# Side-chain swaps in a minibinder against a Mammaliicoccus protein

The target was an immunoglobulin-like domain-containing protein from Mammaliicoccus.

Target sequence: MPLITVPTKDLVYQGDHFDTMKGVKALDKKDGDITDKVTVKGNIDTSKTGLQYITYHVKDSDGYYYTYKRGVYVNDAELAPKPEITGIKDITVKKGKDFDLLKDVKAKDNSGKDLTSDIVTSGEVNTDKPGKYKVGYAVSDADGHITAQGRTITVK

Starting binder: MLRRIIERFRRLFKSGFRLRLLRFKNSDGDDREIFVRIIRRDDGTFRAQLFYFDDDGDIKSITLTADTAEDLFERIPEYLEQ

Co-folded model of the target and the binder:
């Protein structure tokens, strides 16, 4: 008789992508790893908070099968851990000097994984023209959580 | 112009979770920028999280949903002109 195991500690937040097969294993004493034979009934609608259910089903070569009903709690999006952007402070630069929008700007996800190369910027700074320029910085983690922060660059 | 929009659709279909900046002209001819993230739900529908920084530096955002990615992209310019 096959045994289905599922993750029990993963948190799911509104707007997340939920992969029904991630971390799922099906092991049979005779047939070994039969995870690729697992089927899933139902769906998790991550736009709605609360407890939702899906059902896993797997059958071995002898016709023995196992059904497992999995509860998945979808948490409020505001509770999700978000990536962090650091180095966003209003600054003044001299006219005519080159300026890199990403200088000293870094990003990481909640586990500490570097996301600096994934930062997306908006706005432009013309260092030949004095004035105030608004620029934006945003990054998304692997779970789709977003952090965005703006600053003003003053050219004198 | 039409080929550039189609190519953006193709890229967004592949990215799933990647945040992007879209540049466009509104109905007044002004250049605008908006951050967009497209999520494909398990039911096959699409959700876009759209946000931008207003003139005061505040973040304005909305969530749009559609049955296809093409329908979603037809609605983005309409929303931004309101």
């Amino acid at each position: 008789m096959p045994l289905i195991t599922v993750p029990t500690k993963d948190l799911v937040y509104q707007g997340d992508h939920f992969d029904t097969m991630k971390g799922v294993k099906a092991l049979d004493k005779k047939d070994g790893d039969i995870t690729d034979k697992v089927t899933v009934k139902g769906n998790i609608d991550t736009s709605k908070t609360g407890l939702q259910y899906i059902t896993y089903h797997v059958k071995d070569s002898d016709g023995y099968y196992y059904t497992y009903k999995r509860g998945v709690y979808v948490n409020d999006a505001e509770l999700a851990p978000k990536p962090e952007i650091t180095g966003i402070k209003d600054i003044t630069v001299k006219k005519g000097k080159d300026f890199d929008l990403l200088k000293d700007v870094k990003a990481k996800d909640n586990s500490g994984k570097d996301l600096t190369s994934d930062i997306v910027t908006s706005g432009e700074v013309n260092t030949d023209k004095p004035g105030k320029y608004k620029v934006g910085y945003a990054v998304s983690d692997a779970d789709g959580h977003i952090t965005a922060q703006g600053r003003t660059i003053t050219v004198k | 112009m039409l080929r550039r929009i189609i190519e953006r659709f193709r890229r967004l279909f592949k990215s799933g979770f990647r945040l992007r900046l879209l540049r466009f002209k509104n109905s007044d001819g002004d250049d605008r920028e908006i951050f967009v993230r497209i999520i494909r739900r398990d039911d096959g529908t699409f959700r876009a999280q759209l946000f931008y920084f207003d003139d005061d530096g505040d973040i304005k955002s909305i969530t749009l949903t559609a049955d296809t990615a093409e329908d979603l992209f037809e609605r983005i310019p309409e929303y931004l002109e309101q």

All structures and binding effects below were predicted by computation, and none was measured.

## p.Asp42Tyr/p.Gln49Val/p.Ile59Phe

In the starting binder, loop residue Asp42 lay against target Phe18, Gln49 grazed target Gly144 and Ile146, and Ile59 rested on target Ala148. Once these swaps were introduced, the design became a weaker predicted binder. The mutant could not be placed reliably on the target, so the cause remained open.

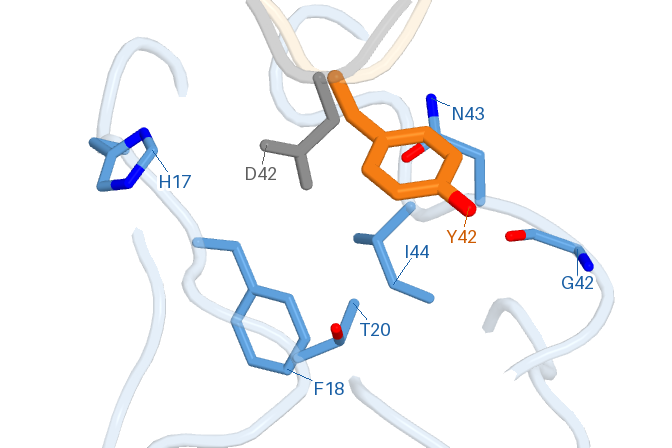
Binder p.Asp42Tyr overlaid on the earlier pose near target His17 and Phe18, with the old side chain gray, the new one orange and target residues blue. Each close-up shows one of several predicted models, with close polar atoms joined by dashes; the text follows the consensus of the predictions, so the two can differ.

## p.Glu33Phe/p.Phe35Met/p.Asp42Ala

Besides Asp42, this mutant changed two residues on the binder's second strand. Glu33 touched target Ser122 and hydrogen-bonded to the Gly123 backbone, while Phe35 covered target Val120, Thr121, Ser122 and Ala138. The swaps were predicted to hurt binding. The pose was uncertain, but flexible methionine may have covered that patch less well than a flat ring.

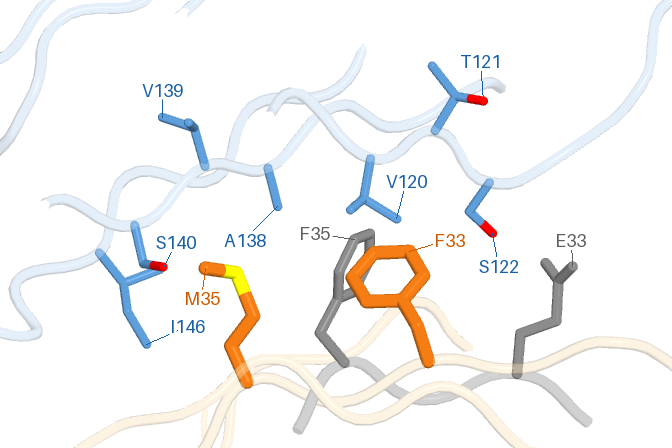
Binder p.Glu33Phe/p.Phe35Met near target Val120, Ser122 and Ala138.

## p.Leu21Ile/p.Phe35Ala/p.Phe53Ile

Binder Leu21 met target Ser122 alongside Phe35, and third-strand Phe53 lay over target Gly136, Ala148 and Gln149. The mutant was a large predicted regression from the best design so far. No dependable pose emerged. Small residues such as glycine and alanine leave a strand's surface open to aromatic rings, so removing both phenylalanines plausibly cost much nonpolar contact.

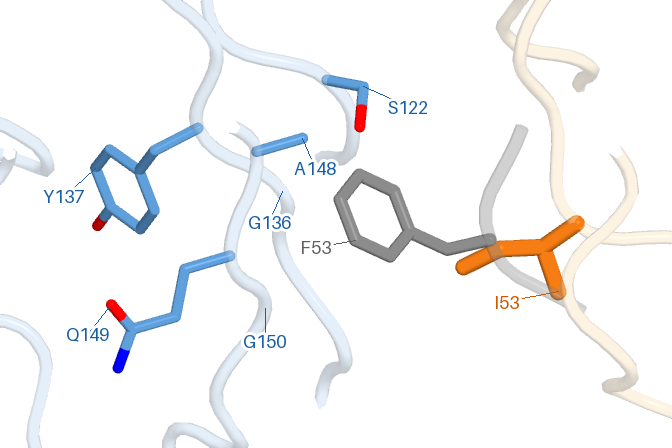
Binder p.Phe53Ile overlaid on the earlier pose near target Gly136, Ala148 and Gln149.

## p.Met1Gly/p.Gln49Asn/p.Asp56Asn

Binder Met1 had no lasting target contact, Gln49 brushed target Gly144 and Ile146, and loop residue Asp56 just reached target Lys134. With these swaps, predicted binding weakened. The placement was unreliable, and a lost attraction between Asp56 and the lysine was only one possible cause.

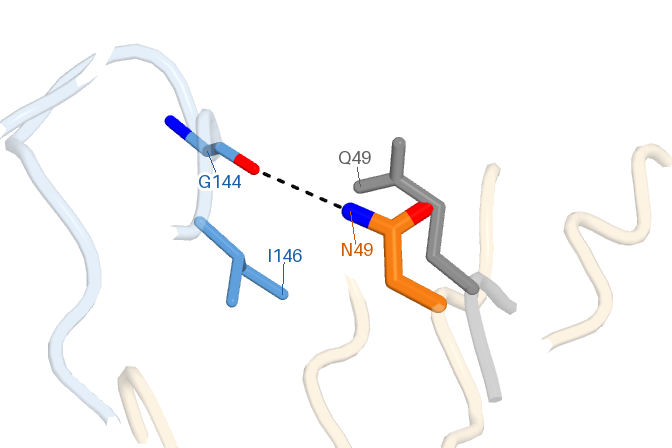
Binder p.Gln49Asn near target Gly144 and Ile146.

## p.Arg41Asn/p.Phe53Trp/p.Ile59Val

Binder Arg41 skimmed target Ser47, while Phe53 and fourth-strand Ile59 shared target Ala148. This combination was expected to impair binding. Its pose was unresolved, although tryptophan may have been too bulky for the site around target Gly136.

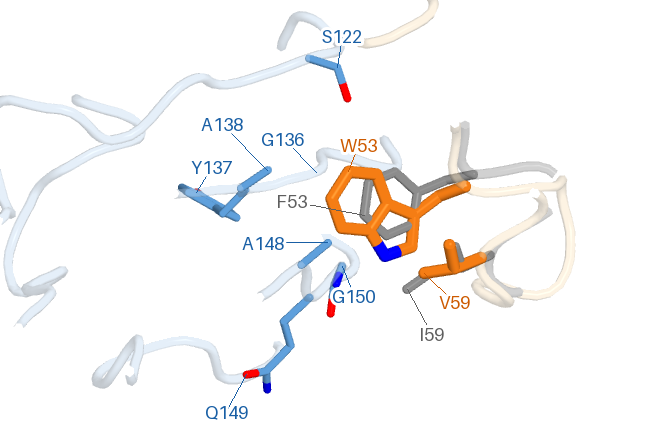
Binder p.Phe53Trp/p.Ile59Val overlaid on the earlier pose near target Gly136 and Ala148.

## p.Asp42Arg/p.Phe53Val/p.Asp56His

These swaps replaced the binder aspartates near target Phe18 and Lys134, along with the ring over target Gly136. The prediction was a step back from the best design so far, which remained the starting binder. Without a trustworthy pose, lost ring contact could not be separated from the shift toward positive charge.

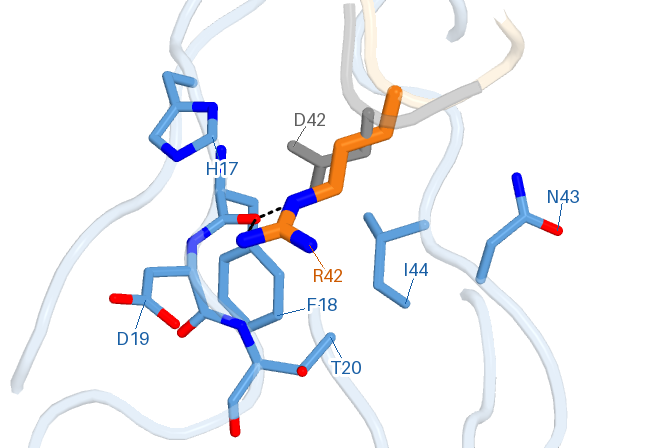
Binder p.Asp42Arg near target His17, Phe18 and Asp19.

## p.Thr45Ser/p.Thr63Leu/p.Thr65Phe

None of these binder threonines, at 45 on the third strand and at 63 and 65 on the fourth, touched the target consistently. Once they were replaced, the design became a tighter predicted binder, and all three swaps were carried forward.

Leu63 reached target Gln14, Phe65 covered target Gln14, Gly15 and Ser47, and Ser45 stayed clear. Binder Arg37 traded its hydrogen bond to the target's Gly144 backbone for one to the Asp141 backbone, and binder Ile39 met Gly144. Binder Phe51 and Phe53 lost touch with target Ala138 and Ala148, respectively. The larger nonpolar side chains probably helped by extending the interface onto the target's loops, although no swap was tested alone.

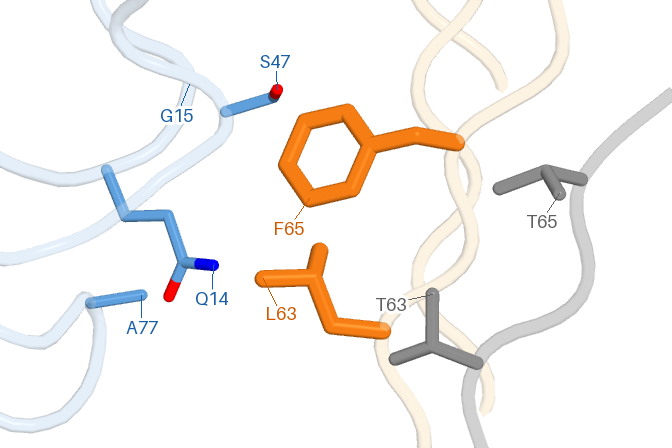
Binder p.Thr63Leu/p.Thr65Phe near target Gln14, Gly15 and Ser47.

## p.Leu19Met/p.Phe35Arg/p.Asp42Asn

Binder loop residue Leu19 contacted target Val120, Ala138, Val139 and Ser140, sharing part of that surface with Phe35. Asp42 now hydrogen-bonded to target His17. The swaps were predicted to hurt binding severely. No reliable pose was found, but burying a charged arginine against valine and alanine would probably be costly.

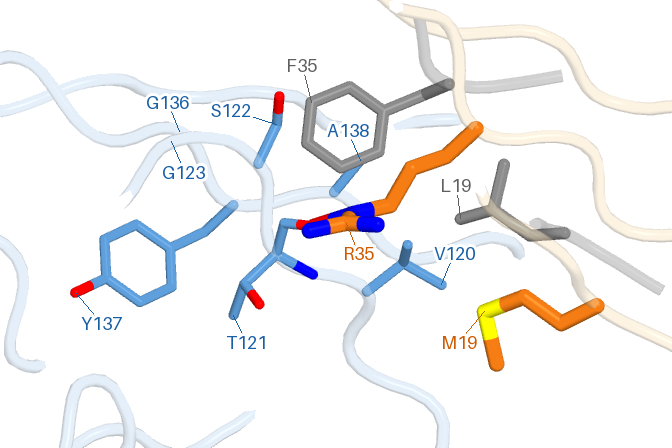
Binder p.Leu19Met/p.Phe35Arg near target Val120, Ser122 and Ala138.

## p.Arg20Tyr/p.Arg23His/p.Phe53Trp

On the binder's first strand, Arg20 grazed target Val120 and Arg23 made no regular contact. Phe53 lay across target Gly136 and Gly150. The mutant represented a computed regression from the best design so far. Its placement was doubtful, yet a second setback involving Trp53 suggested that the larger ring fitted poorly.

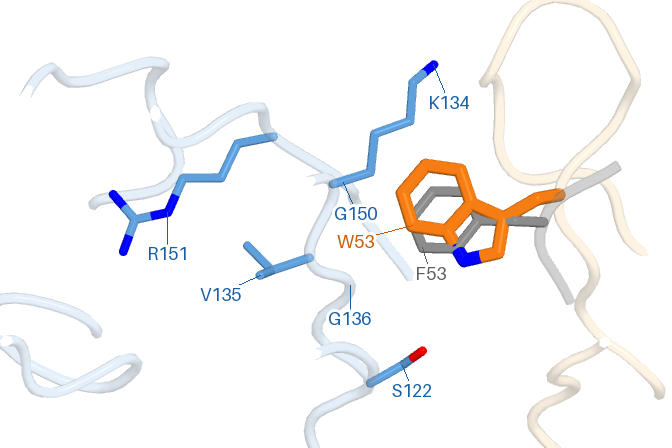
Binder p.Phe53Trp near target Gly136 and Gly150.

## p.Phe35Arg/p.Arg41Ala/p.Leu63Lys

Binder Phe35 covered the patch around target Val120 and Ala138, Arg41 hydrogen-bonded to target Thr46, and Leu63 touched target Gln14. With these swaps, the design became a much weaker predicted binder. The pose was undetermined. Both Arg35 mutants had now fared very poorly, consistent with a need for nonpolar character there, though neither isolated it.

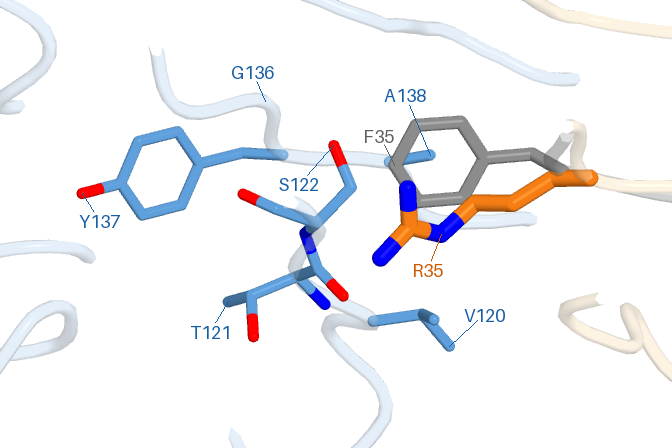
Binder p.Phe35Arg overlaid on the earlier pose near target Val120, Ser122 and Ala138.

## p.Ile39Val/p.Gln49Asn/p.Phe51Ala

Binder Ile39 touched target Gly144. On the neighboring strand, Gln49 contacted target Ile146, and Phe51 lay on target Ile146 and Ala148. The swaps were predicted to help binding greatly, and this mutant became the best design so far.

Asn49 hydrogen-bonded to the target's Gly144 backbone while touching Ile146. Ala51 kept only Ile146, and Val39 lost contact. Elsewhere, binder Leu19 reached Ile146, binder Arg41 formed a salt bridge with target Asp45, and binder Arg47 bonded to the target's Gly15 backbone. Binder Glu33 let go of target Ser122 and Gly123, and Phe35 left target Thr121.

Shorter side chains may have let the binder settle more closely around Ile146. Asn49 had also appeared in a mutant with weaker predicted binding, so any benefit probably depended on the accompanying swaps.

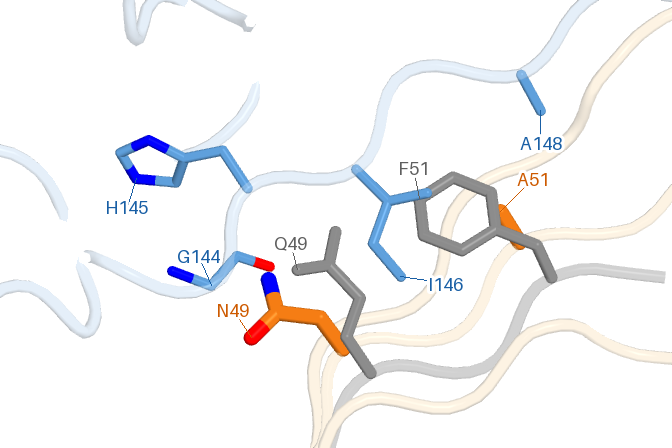
Binder p.Gln49Asn/p.Phe51Ala near target Gly144, Ile146 and Ala148.

## p.Leu21Glu/p.Asn49His/p.Phe65Tyr

Binder Leu21 rested on target Ser122, Asn49 bonded to the target's Gly144 backbone, and Phe65 covered target Gln14, Gly15 and Ser47. The prediction fell far below the best design so far.

Glu21 still touched Ser122, His49 shifted to target His145 and the Ile146 backbone, and Tyr65 lost Gln14. Binder Arg41 also lost its bond to target Thr46. Partly burying the glutamate's charge may have contributed, but the contacts did not explain so large a drop.

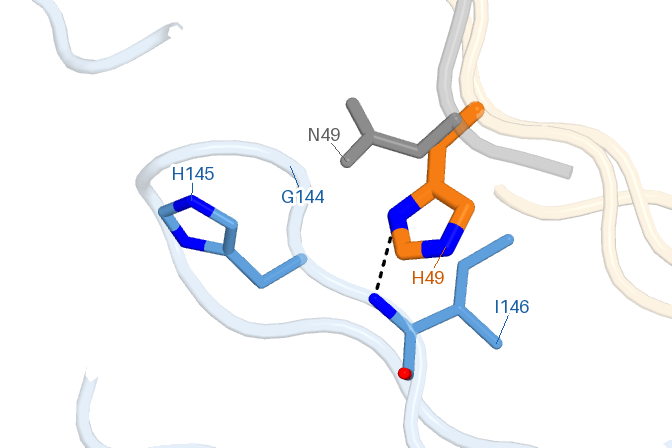
Binder p.Asn49His near target Gly144, His145 and Ile146.

## p.Asn49Gln/p.Phe65Thr/p.Pro77Ala

This mutant restored the starting residues at binder 49, beside target Gly144, and 65, over target Gly15. It also replaced Pro77, a binder helix residue with no steady contact. Once the swaps were made, predicted binding was neither clearly tighter nor weaker, and they were not kept.

Gln49 bonded to the target's Ile146 backbone, while Thr65 and Ala77 stayed clear. Binder Arg41 exchanged its salt bridge for a bond to the target's Gly15 backbone. Binder Asp42 lost its bond to target His17, which binder Arg41 and Asp43 now touched. These rearrangements may have offset the losses, and neither Asn49 nor Phe65 appeared essential.

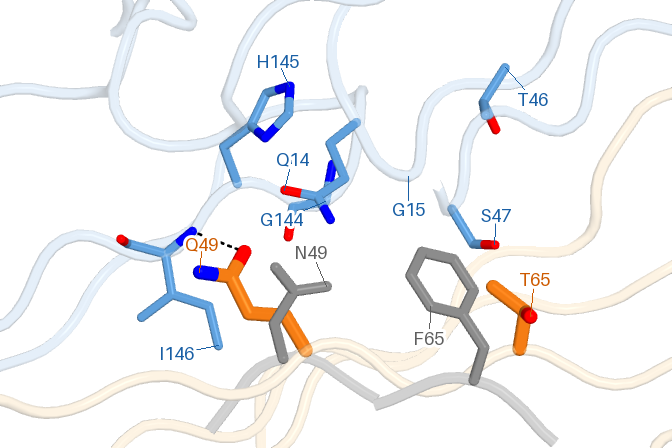
Binder p.Asn49Gln/p.Phe65Thr near target Ile146, Gly15 and Ser47.

## p.Leu19Phe/p.Arg23Leu/p.Arg41Thr

Binder Leu19 sat among target Val120, Ala138, Val139, Ser140 and Ile146. Arg23 lacked a steady partner, and Arg41 engaged target Asp45 and Thr46. The swaps were expected to hurt binding badly. The pose was uncertain, but phenylalanine may have crowded the leucine's site, and short, neutral threonine could not supply a salt bridge.

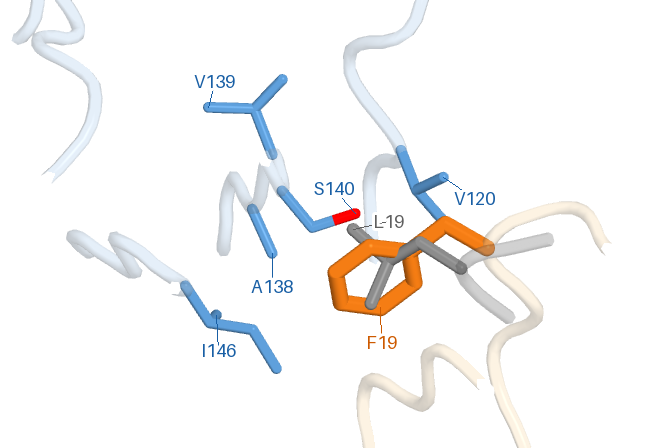
Binder p.Leu19Phe near target Val120, Ala138 and Ile146.

## p.Arg20Met/p.Phe35Leu/p.Leu63Tyr

Binder Arg20 had no stable contact, Phe35 spanned target Val120, Ala138 and Ala148, and Leu63 touched target Gln14. The result was a predicted regression from the best design so far.

Leu35 touched target Ala138 and Ile146 but missed Val120 and Ala148. Tyr63 added target Gly15 and Ala77, Met20 stayed clear, and binder Glu33 bonded to target Ser122. The binder's Arg41 salt bridge and Asp42 hydrogen bond disappeared. Those losses and leucine's narrower reach may have outweighed the gains.

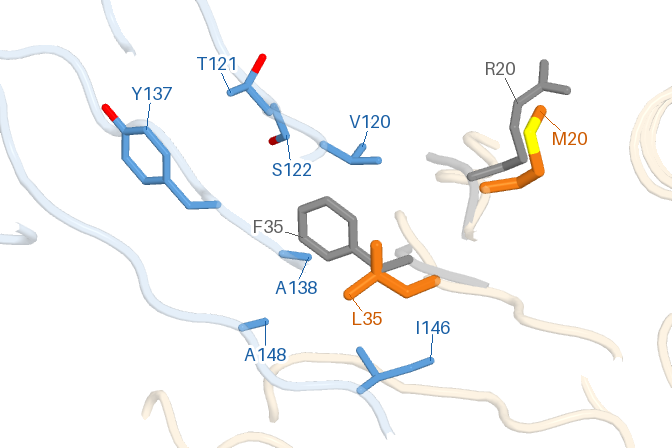
Binder p.Arg20Met/p.Phe35Leu near target Val120, Ala138 and Ile146.

## p.Arg37Ile/p.Phe53Asn/p.Phe65Ser

Binder Arg37 hydrogen-bonded to target Ser140 and the Asp141 backbone while lying along Gly144 and Ile146. Phe53 covered target Gly136 and Ala148 through Gly150, and Phe65 capped target Gly15. With these swaps, the design became a far weaker predicted binder, with no credible pose. Since losing Phe65 had been tolerated before, the missing arginine bonds and Phe53 ring were the likelier causes.

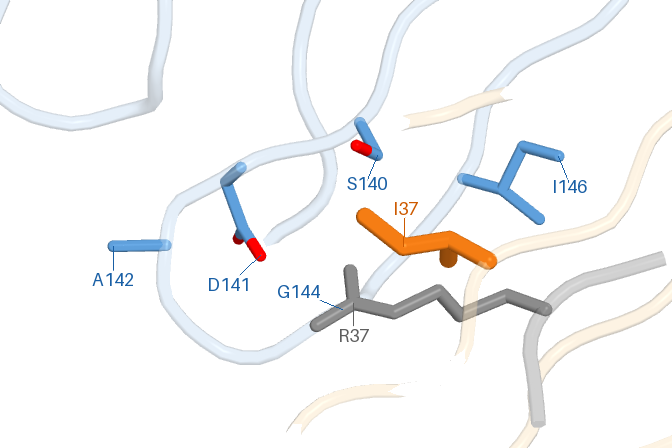
Binder p.Arg37Ile near target Ser140, Asp141 and Ile146.

## p.Phe9Leu/p.Asp31Pro/p.Ile59Val

Binder Phe9, in the first helix, and Asp31, on the second strand, made no sustained target contact. Ile59 rested on target Ala148. The swaps were predicted to help binding and were retained.

Val59 kept Ala148, Leu9 and Pro31 stayed off the target, and binder Phe65 lost target Gln14. These contacts did not explain the gain. Val59 had also occurred in a mutant with weaker predicted binding, so it could not be credited alone.

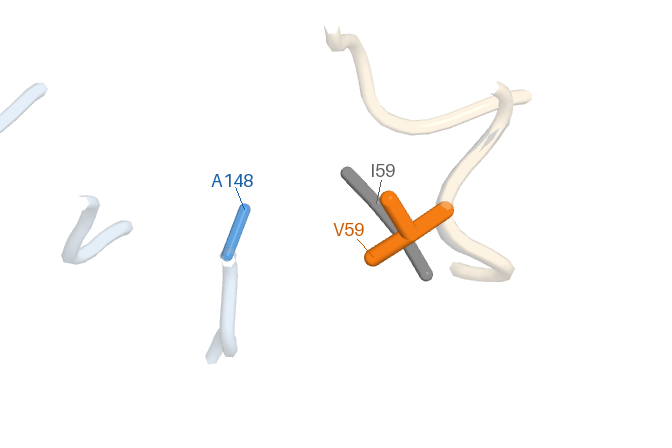
Binder p.Ile59Val near target Ala148.

## The best design and what the target favored

That last mutant was the best overall, with a confidently modelled interface and far better predicted binding than the start. It carried p.Phe9Leu/p.Asp31Pro/p.Ile39Val/p.Thr45Ser/p.Gln49Asn/p.Phe51Ala/p.Ile59Val/p.Thr63Leu/p.Thr65Phe.

Final binder: MLRRIIERLRRLFKSGFRLRLLRFKNSDGDPREIFVRIVRRDDGSFRANLAYFDDDGDVKSILLFADTAEDLFERIPEYLEQ

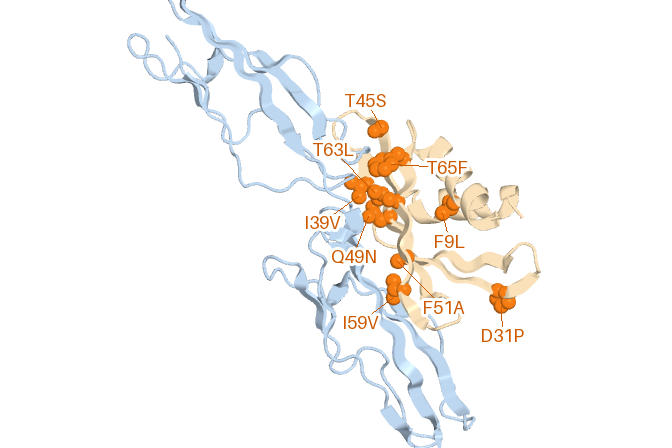
The final complex, with the target pale blue, the binder pale orange and side chains that differ from the start as orange spheres.

Because swaps came in groups, preferences at single positions were inferences. The predictions favored a nonpolar center, with binder Leu19 and Phe35 over target Val120 and Ala138, Leu21 on target Ser122, and Phe53 across target Gly136 and Ala148 through Gly150. Small side chains at binder 51 and 59 suited target Ile146 and Ala148.

Around that center, they favored hydrogen-bonding and charged side chains: binder Arg37 to target Ser140 and Asp141, Arg41 to target Asp45 and Thr46, Asp42 to target His17, and Arg47 to the target backbone at Gly15 and Asp143. An amide at binder 49 could engage the target backbone at Gly144 or Ile146. Binder Leu63 and Phe65 added nonpolar cover at target Gln14 and Gly15, though Phe65 appeared replaceable.

The predictions argued against charge at binder 21 or 35, a bulky ring at 19, shortening Arg37 or Arg41, and replacing Phe35 or Phe53, even with other nonpolar residues.